# Substitutions in a nanobody against a Venturiales ankyrin repeat protein

The target was an ankyrin repeat protein from Venturiales.

Target sequence: MAEPLSPPPEPTLEAKSSLRWDTAQRACRDGDLKTLKWLFDNGHLFENRSALREACISGAWGSGRQELLKRPYSTTDSIRLHTMLQTATTRAHVEMVMYLLEQFPAKDLHIAEWEVVVNAIAKGSVELLEPFVKVDPGLVNLFDPRFGSCFTVLFELVYEEELHLPVVEFFELHGANFAETPNILSDAEHSTREVRDLINARISAS

Starting nanobody, numbered sequentially along the chain: DVQLQASGGGSVQAGGSLRLSCVASQNDIIFTAMGWYRQVPGSQRERVALIMGSVPSYAGSVEGRFTISRDNAKNSIYLQMNNLKPEDSAVYYCRASSSREYWGQGTQVTVSS

All structures and outcomes described here were predicted by a model, and none was measured in an experiment.

## Met52Phe/Arg95Lys

Met52Phe/Arg95Lys was far inferior by the score to its parent, the starting design. In CDR2, Met52 had lain against the target's Val118, Phe147, Val153, Glu156 and Leu157, while Arg95 in CDR3 formed a salt bridge with Glu156. The mutant could not be placed reliably, so a poorly fitting ring or lysine's shorter reach were only possible explanations.

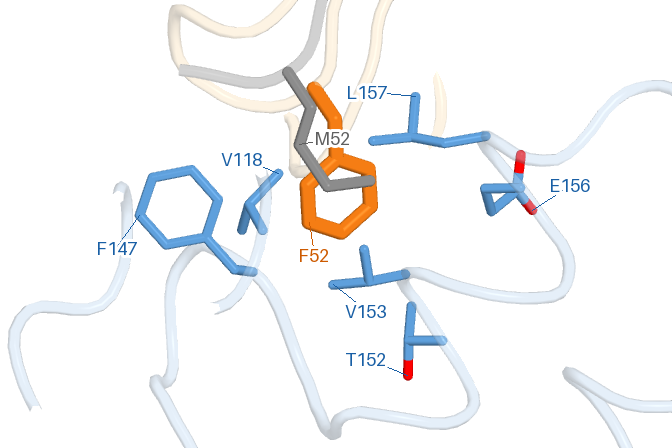
Met52Phe is shown with the old side chain in gray, the new one in orange, and target residues including Val118, Phe147 and Leu157 in blue. Each close-up shows one of several predicted models, with close polar atoms joined by dashes; the text follows the consensus of the predictions, so the two can differ.

## Thr32Asp/Val55Met

The calculation strongly disfavored Thr32Asp/Val55Met. Thr32 in CDR1 had only grazed target Arg146 and Phe147, and Val55 in CDR2 had rested on the helical target residues Val118 and Asn119. Aspartate might have paired with Arg146, and methionine might have crowded the helix, but no dependable structure emerged to show either.

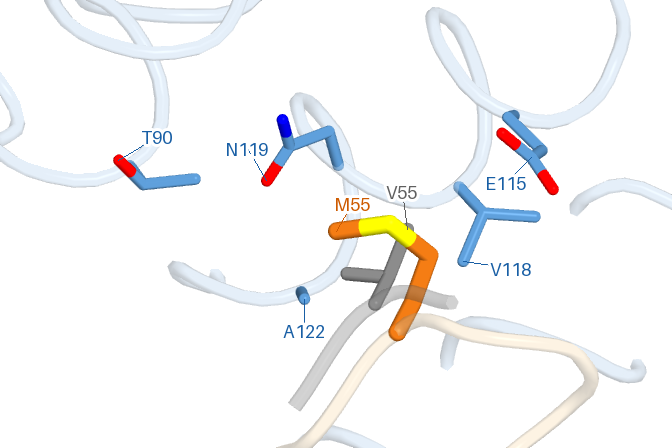
Val55Met is shown near target Val118, Asn119 and Ala122.

## Met52Phe/Ser54His

Met52Phe/Ser54His brought a large predicted loss. Ser54 in CDR2 had hydrogen-bonded to target Glu115 through both backbone and side chain. Replacing its small hydroxyl while reshaping the hydrophobic contact at position 52 may have unseated the loop, although the mutant's binding mode was uncertain.

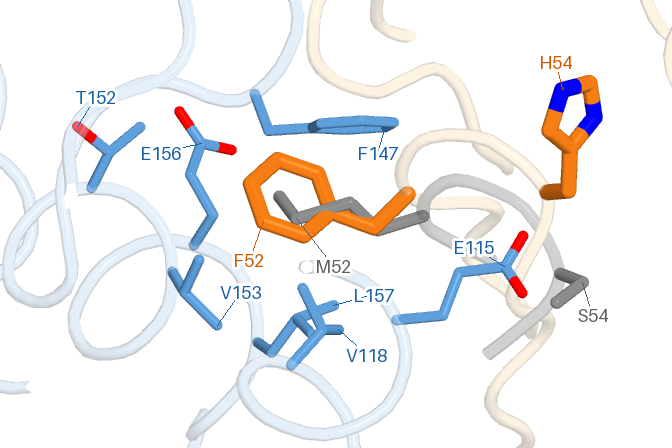
Met52Phe/Ser54His is shown with target Glu115, Val118, Phe147 and Leu157.

## Ser57Pro/Arg95Lys

Ser57Pro/Arg95Lys was predicted to destabilize the complex severely. Ser57 in CDR2 had touched target Leu157 and hydrogen-bonded to its backbone. Proline lacks the hydroxyl and constrains the chain, while lysine could have altered the bridge to target Glu156. Without a trustworthy model, neither could be singled out.

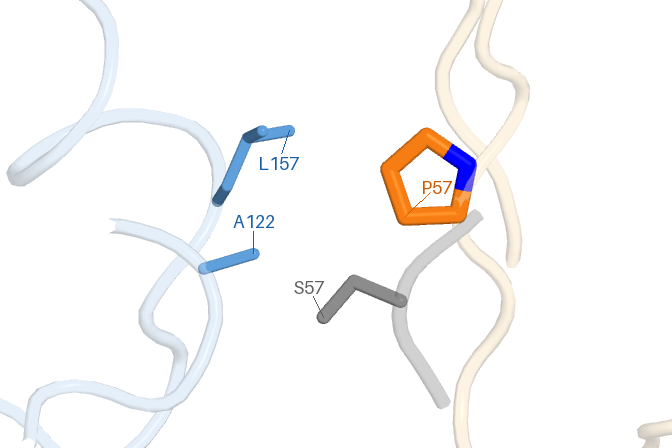
Ser57Pro appears beside target Ala122 and Leu157.

## Gly53Trp/Ser54Arg

Gly53Trp/Ser54Arg was predicted to diminish binding sharply. Gly53 in CDR2 had made only marginal contact with target Glu115 and Phe147. Arginine at 54 could in principle complement Glu115, but two bulky neighbors may have been too much where serine had hydrogen-bonded. The new contacts remained unresolved.

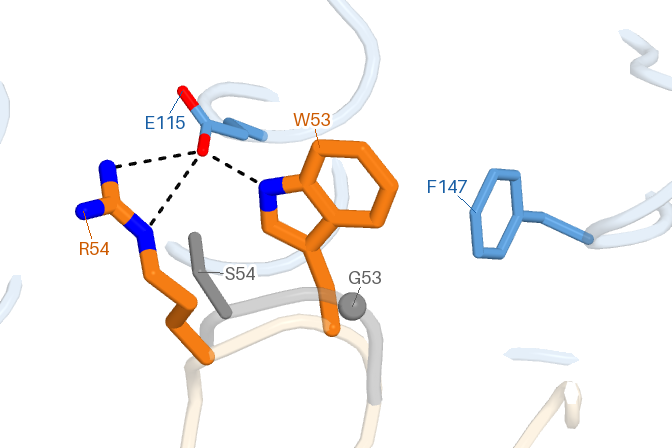
Gly53Trp/Ser54Arg is drawn with target Glu115 and Phe147.

## Ala33Lys

Ala33Lys gave a predicted gain and became the parent. Alanine in CDR1 had scarcely reached target Glu156, whereas lysine lay against it and formed a salt bridge, and the bridge from the binder's Arg95 disappeared. Binder Arg47 gained a hydrogen bond to the Glu156 backbone, binder Leu50 gained contact with the same residue, and Thr32 settled against target Arg146. Position 33 apparently offered a better approach to this acid than position 95.

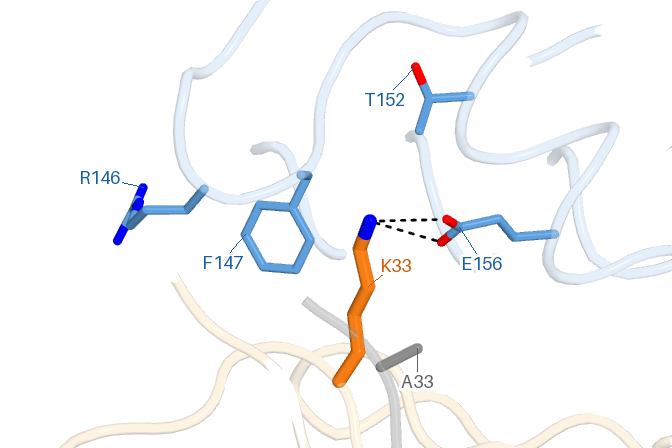
Ala33Lys is shown with target Arg146, Phe147, Thr152 and Glu156.

## Met52Tyr/Val55Ala

Against the new parent, Met52Tyr/Val55Ala was far inferior by the score. Both original side chains had touched target Val118. Tyrosine may have brought a hydroxyl into a largely nonpolar patch while alanine gave up packing, but the model found no convincing arrangement.

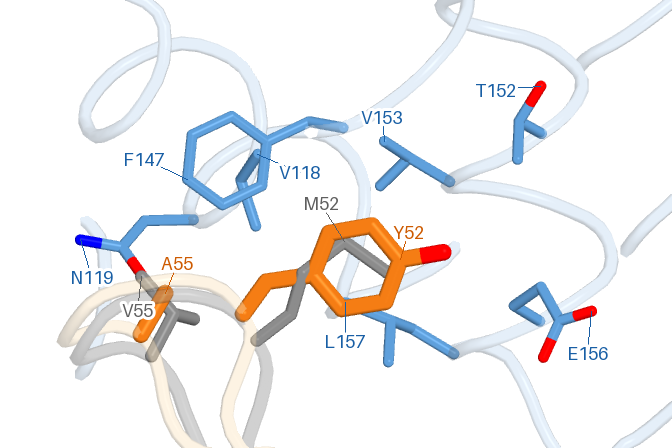
Met52Tyr/Val55Ala appears with target Val118, Asn119, Phe147 and Leu157.

## Thr32Gln/Ser54Gln

Thr32Gln/Ser54Gln was disfavored by the calculation. Gln32 still touched target Arg146 but lost threonine's hydrogen bond to its backbone. Gln54 lay against target Glu115 and kept the backbone hydrogen bond, but lost the side-chain one. The longer amides seemed unable to reproduce the geometry of the short hydroxyls.

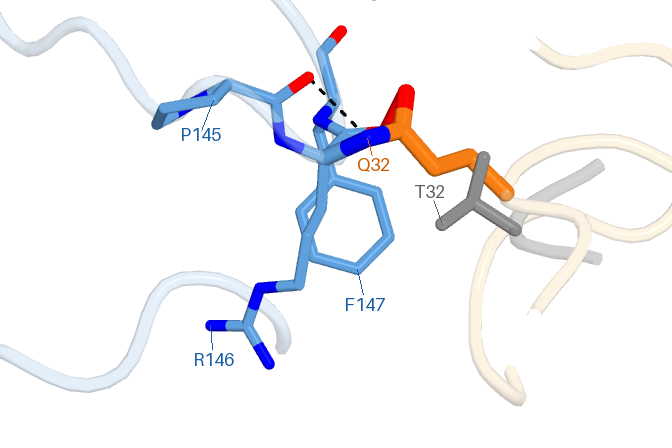
Thr32Gln is shown beside target Pro145, Arg146 and Phe147.

## Thr32His/Gly53Phe

Thr32His/Gly53Phe was predicted to boost binding, and both substitutions were carried forward. Where glycine had offered almost nothing, Phe53 met the target's Trp114, Glu115, Val118 and Phe147. His32 exchanged the contacts with target Arg146 for packing against Phe147. Backbone hydrogen bonds from binder Leu50 to target Tyr159 and from binder Ser54 to target Glu115 were lost, but the added aromatic packing plausibly outweighed them.

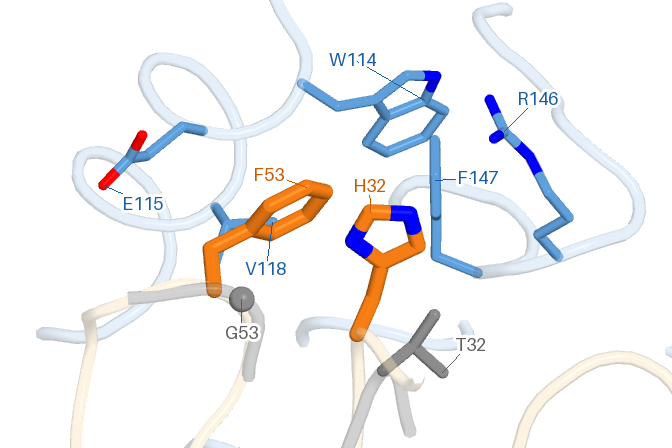
Thr32His/Gly53Phe is drawn with target Trp114, Glu115, Val118, Arg146 and Phe147.

## Met52Phe/Ser57Ala

Met52Phe/Ser57Ala was superior by the score and became the next parent. Met52 had contacted target Val118, Val153 and Leu157, whereas Phe52 sat against Val118 and Phe147. Ala57 gave up the hydrogen bond to target Leu157 but still touched that residue and also reached Tyr159.

Met52Phe had appeared earlier in two large predicted losses. Its partners then, Arg95Lys and Ser54His, may have been responsible, or the ring may have needed the substitutions acquired since.

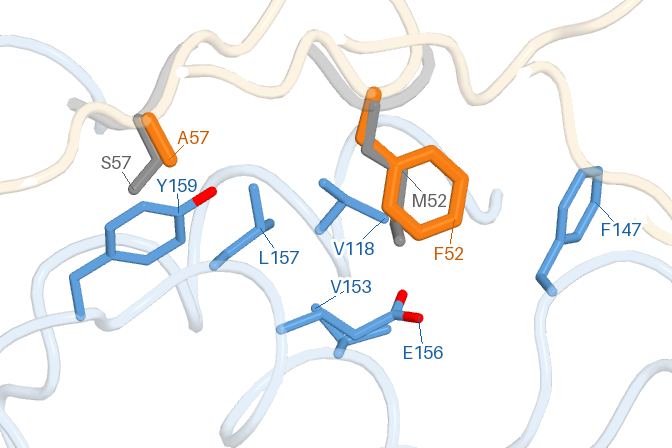
Met52Phe/Ser57Ala is shown with target Val118, Phe147, Leu157 and Tyr159.

## Lys33Trp/Phe52Trp

A large predicted loss followed Lys33Trp/Phe52Trp. Tryptophan at 33 removed the charge that had paired with target Glu156, and the larger ring at 52 may not have fitted against target Val118 and Phe147. The modelled complex was too uncertain to confirm either explanation.

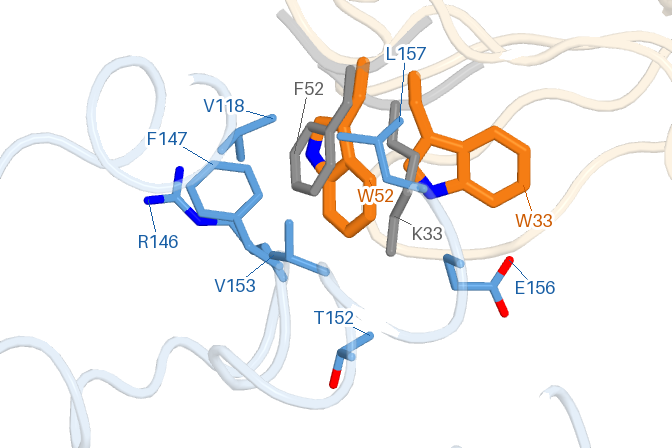
Lys33Trp/Phe52Trp appears with target Val118, Phe147 and Glu156.

## Ser54His/Ala57Met

Ser54His/Ala57Met was heavily disfavored by the calculation. It removed the hydroxyl that bonded to target Glu115 and put a long side chain where alanine had nestled against target Leu157 and Tyr159. No reliable placement resulted. Every mutant replacing Ser54 had been inferior, which suggested that serine mattered, though it was never changed alone.

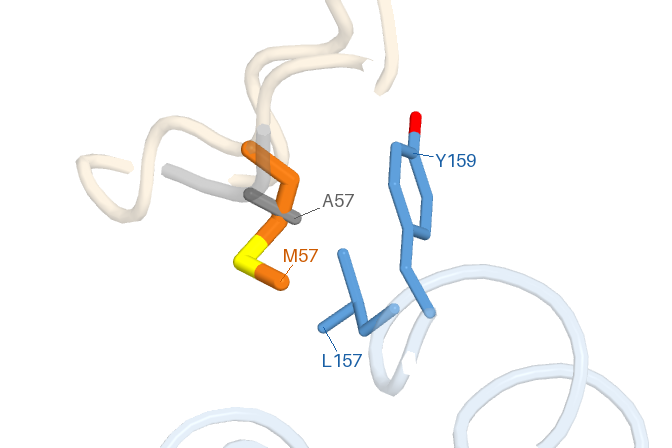
Ala57Met is shown beside target Leu157 and Tyr159.

## Phe53Tyr/Ser98Trp

Phe53Tyr/Ser98Trp was predicted to destabilize the complex greatly. Tyr53 kept contact with target Trp114, Glu115 and Val118 but lost Phe147, which binder Lys33 now touched. In CDR3, Trp98 leaned on target Arg146, where serine had only brushed Pro145 and Arg146. Burying the tyrosine hydroxyl may have been costly, but these modest contact changes did not explain so large a drop.

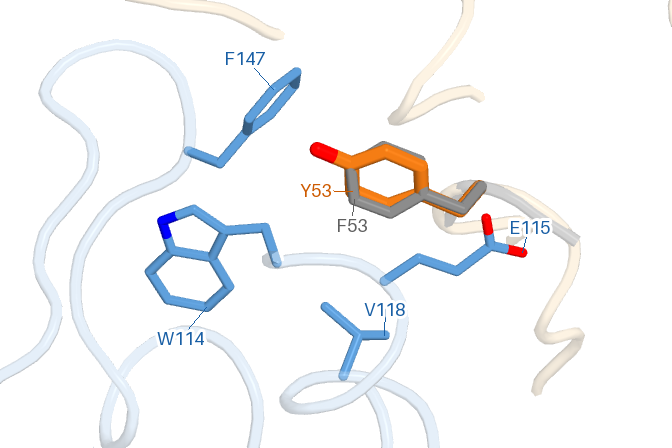
Phe53Tyr is drawn with target Trp114, Glu115, Val118 and Phe147.

## Phe52Met/Phe53Gly

The double reversion Phe52Met/Phe53Gly was far inferior by the score. Met52 spread across target Val118, Phe147, Val153, Glu156 and Leu157, but Gly53 hardly reached Trp114 and Glu115. New contacts from binder His32 to target Arg146 and binder Lys33 to target Phe147 did not compensate. This supported the value of the two phenylalanines together without separating their contributions.

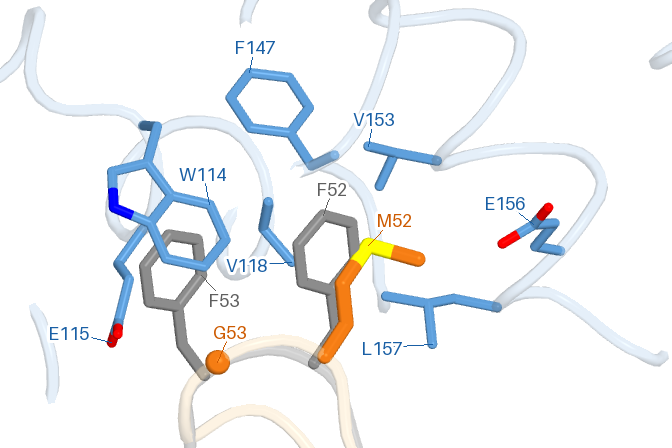
Phe52Met/Phe53Gly is shown with target Trp114, Val118, Phe147 and Leu157.

## Leu50Phe/Ala57Val

Leu50Phe/Ala57Val was predicted to diminish binding. In CDR2, Phe50 kept leucine's contact with target Leu157 but lost Glu156, and binder Lys33 also stopped packing against Glu156. Val57 touched the same target residues as alanine. The added bulk may have disturbed the fit around the acid.

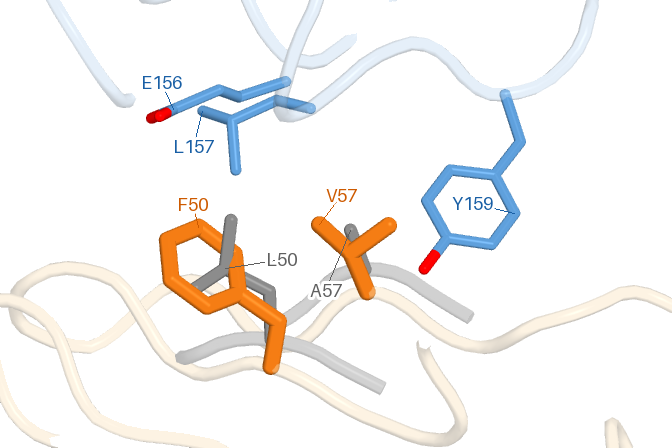
Leu50Phe/Ala57Val appears beside target Glu156, Leu157 and Tyr159.

## The final design and what the target wants

The best design carried Thr32His/Ala33Lys/Met52Phe/Gly53Phe/Ser57Ala. It was far superior to the start by the score, and its interface was predicted with confidence.

Final sequence: DVQLQASGGGSVQAGGSLRLSCVASQNDIIFHKMGWYRQVPGSQRERVALIFFSVPAYAGSVEGRFTISRDNAKNSIYLQMNNLKPEDSAVYYCRASSSREYWGQGTQVTVSS

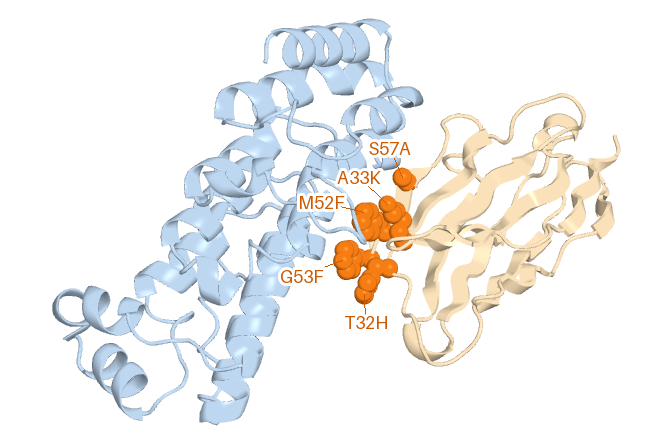
The whole final complex is shown with the target in pale blue, the binder in pale orange, and side chains that differ from the start as orange spheres.

The predictions favored a long, positive side chain at binder position 33 to pair with target Glu156, and lysine there was the only substitution tested alone. They also favored aromatic packing on the target's Trp114, Val118 and Phe147 patch, supplied by phenylalanines at 52 and 53 with His32 alongside.

Around that core, the favored design kept compact side chains: Ser54 to hydrogen-bond with target Glu115, Val55 against target Val118 and Asn119, and Ala57 against target Leu157 and Tyr159. The binder's Leu50 and framework Arg47 supported the region around Glu156.

The calculation argued against tyrosine or tryptophan at 52 and 53, larger residues at 54, proline at 57, and extra bulk at 50 and 57. Each of these cautions came from paired substitutions, so none was established individually.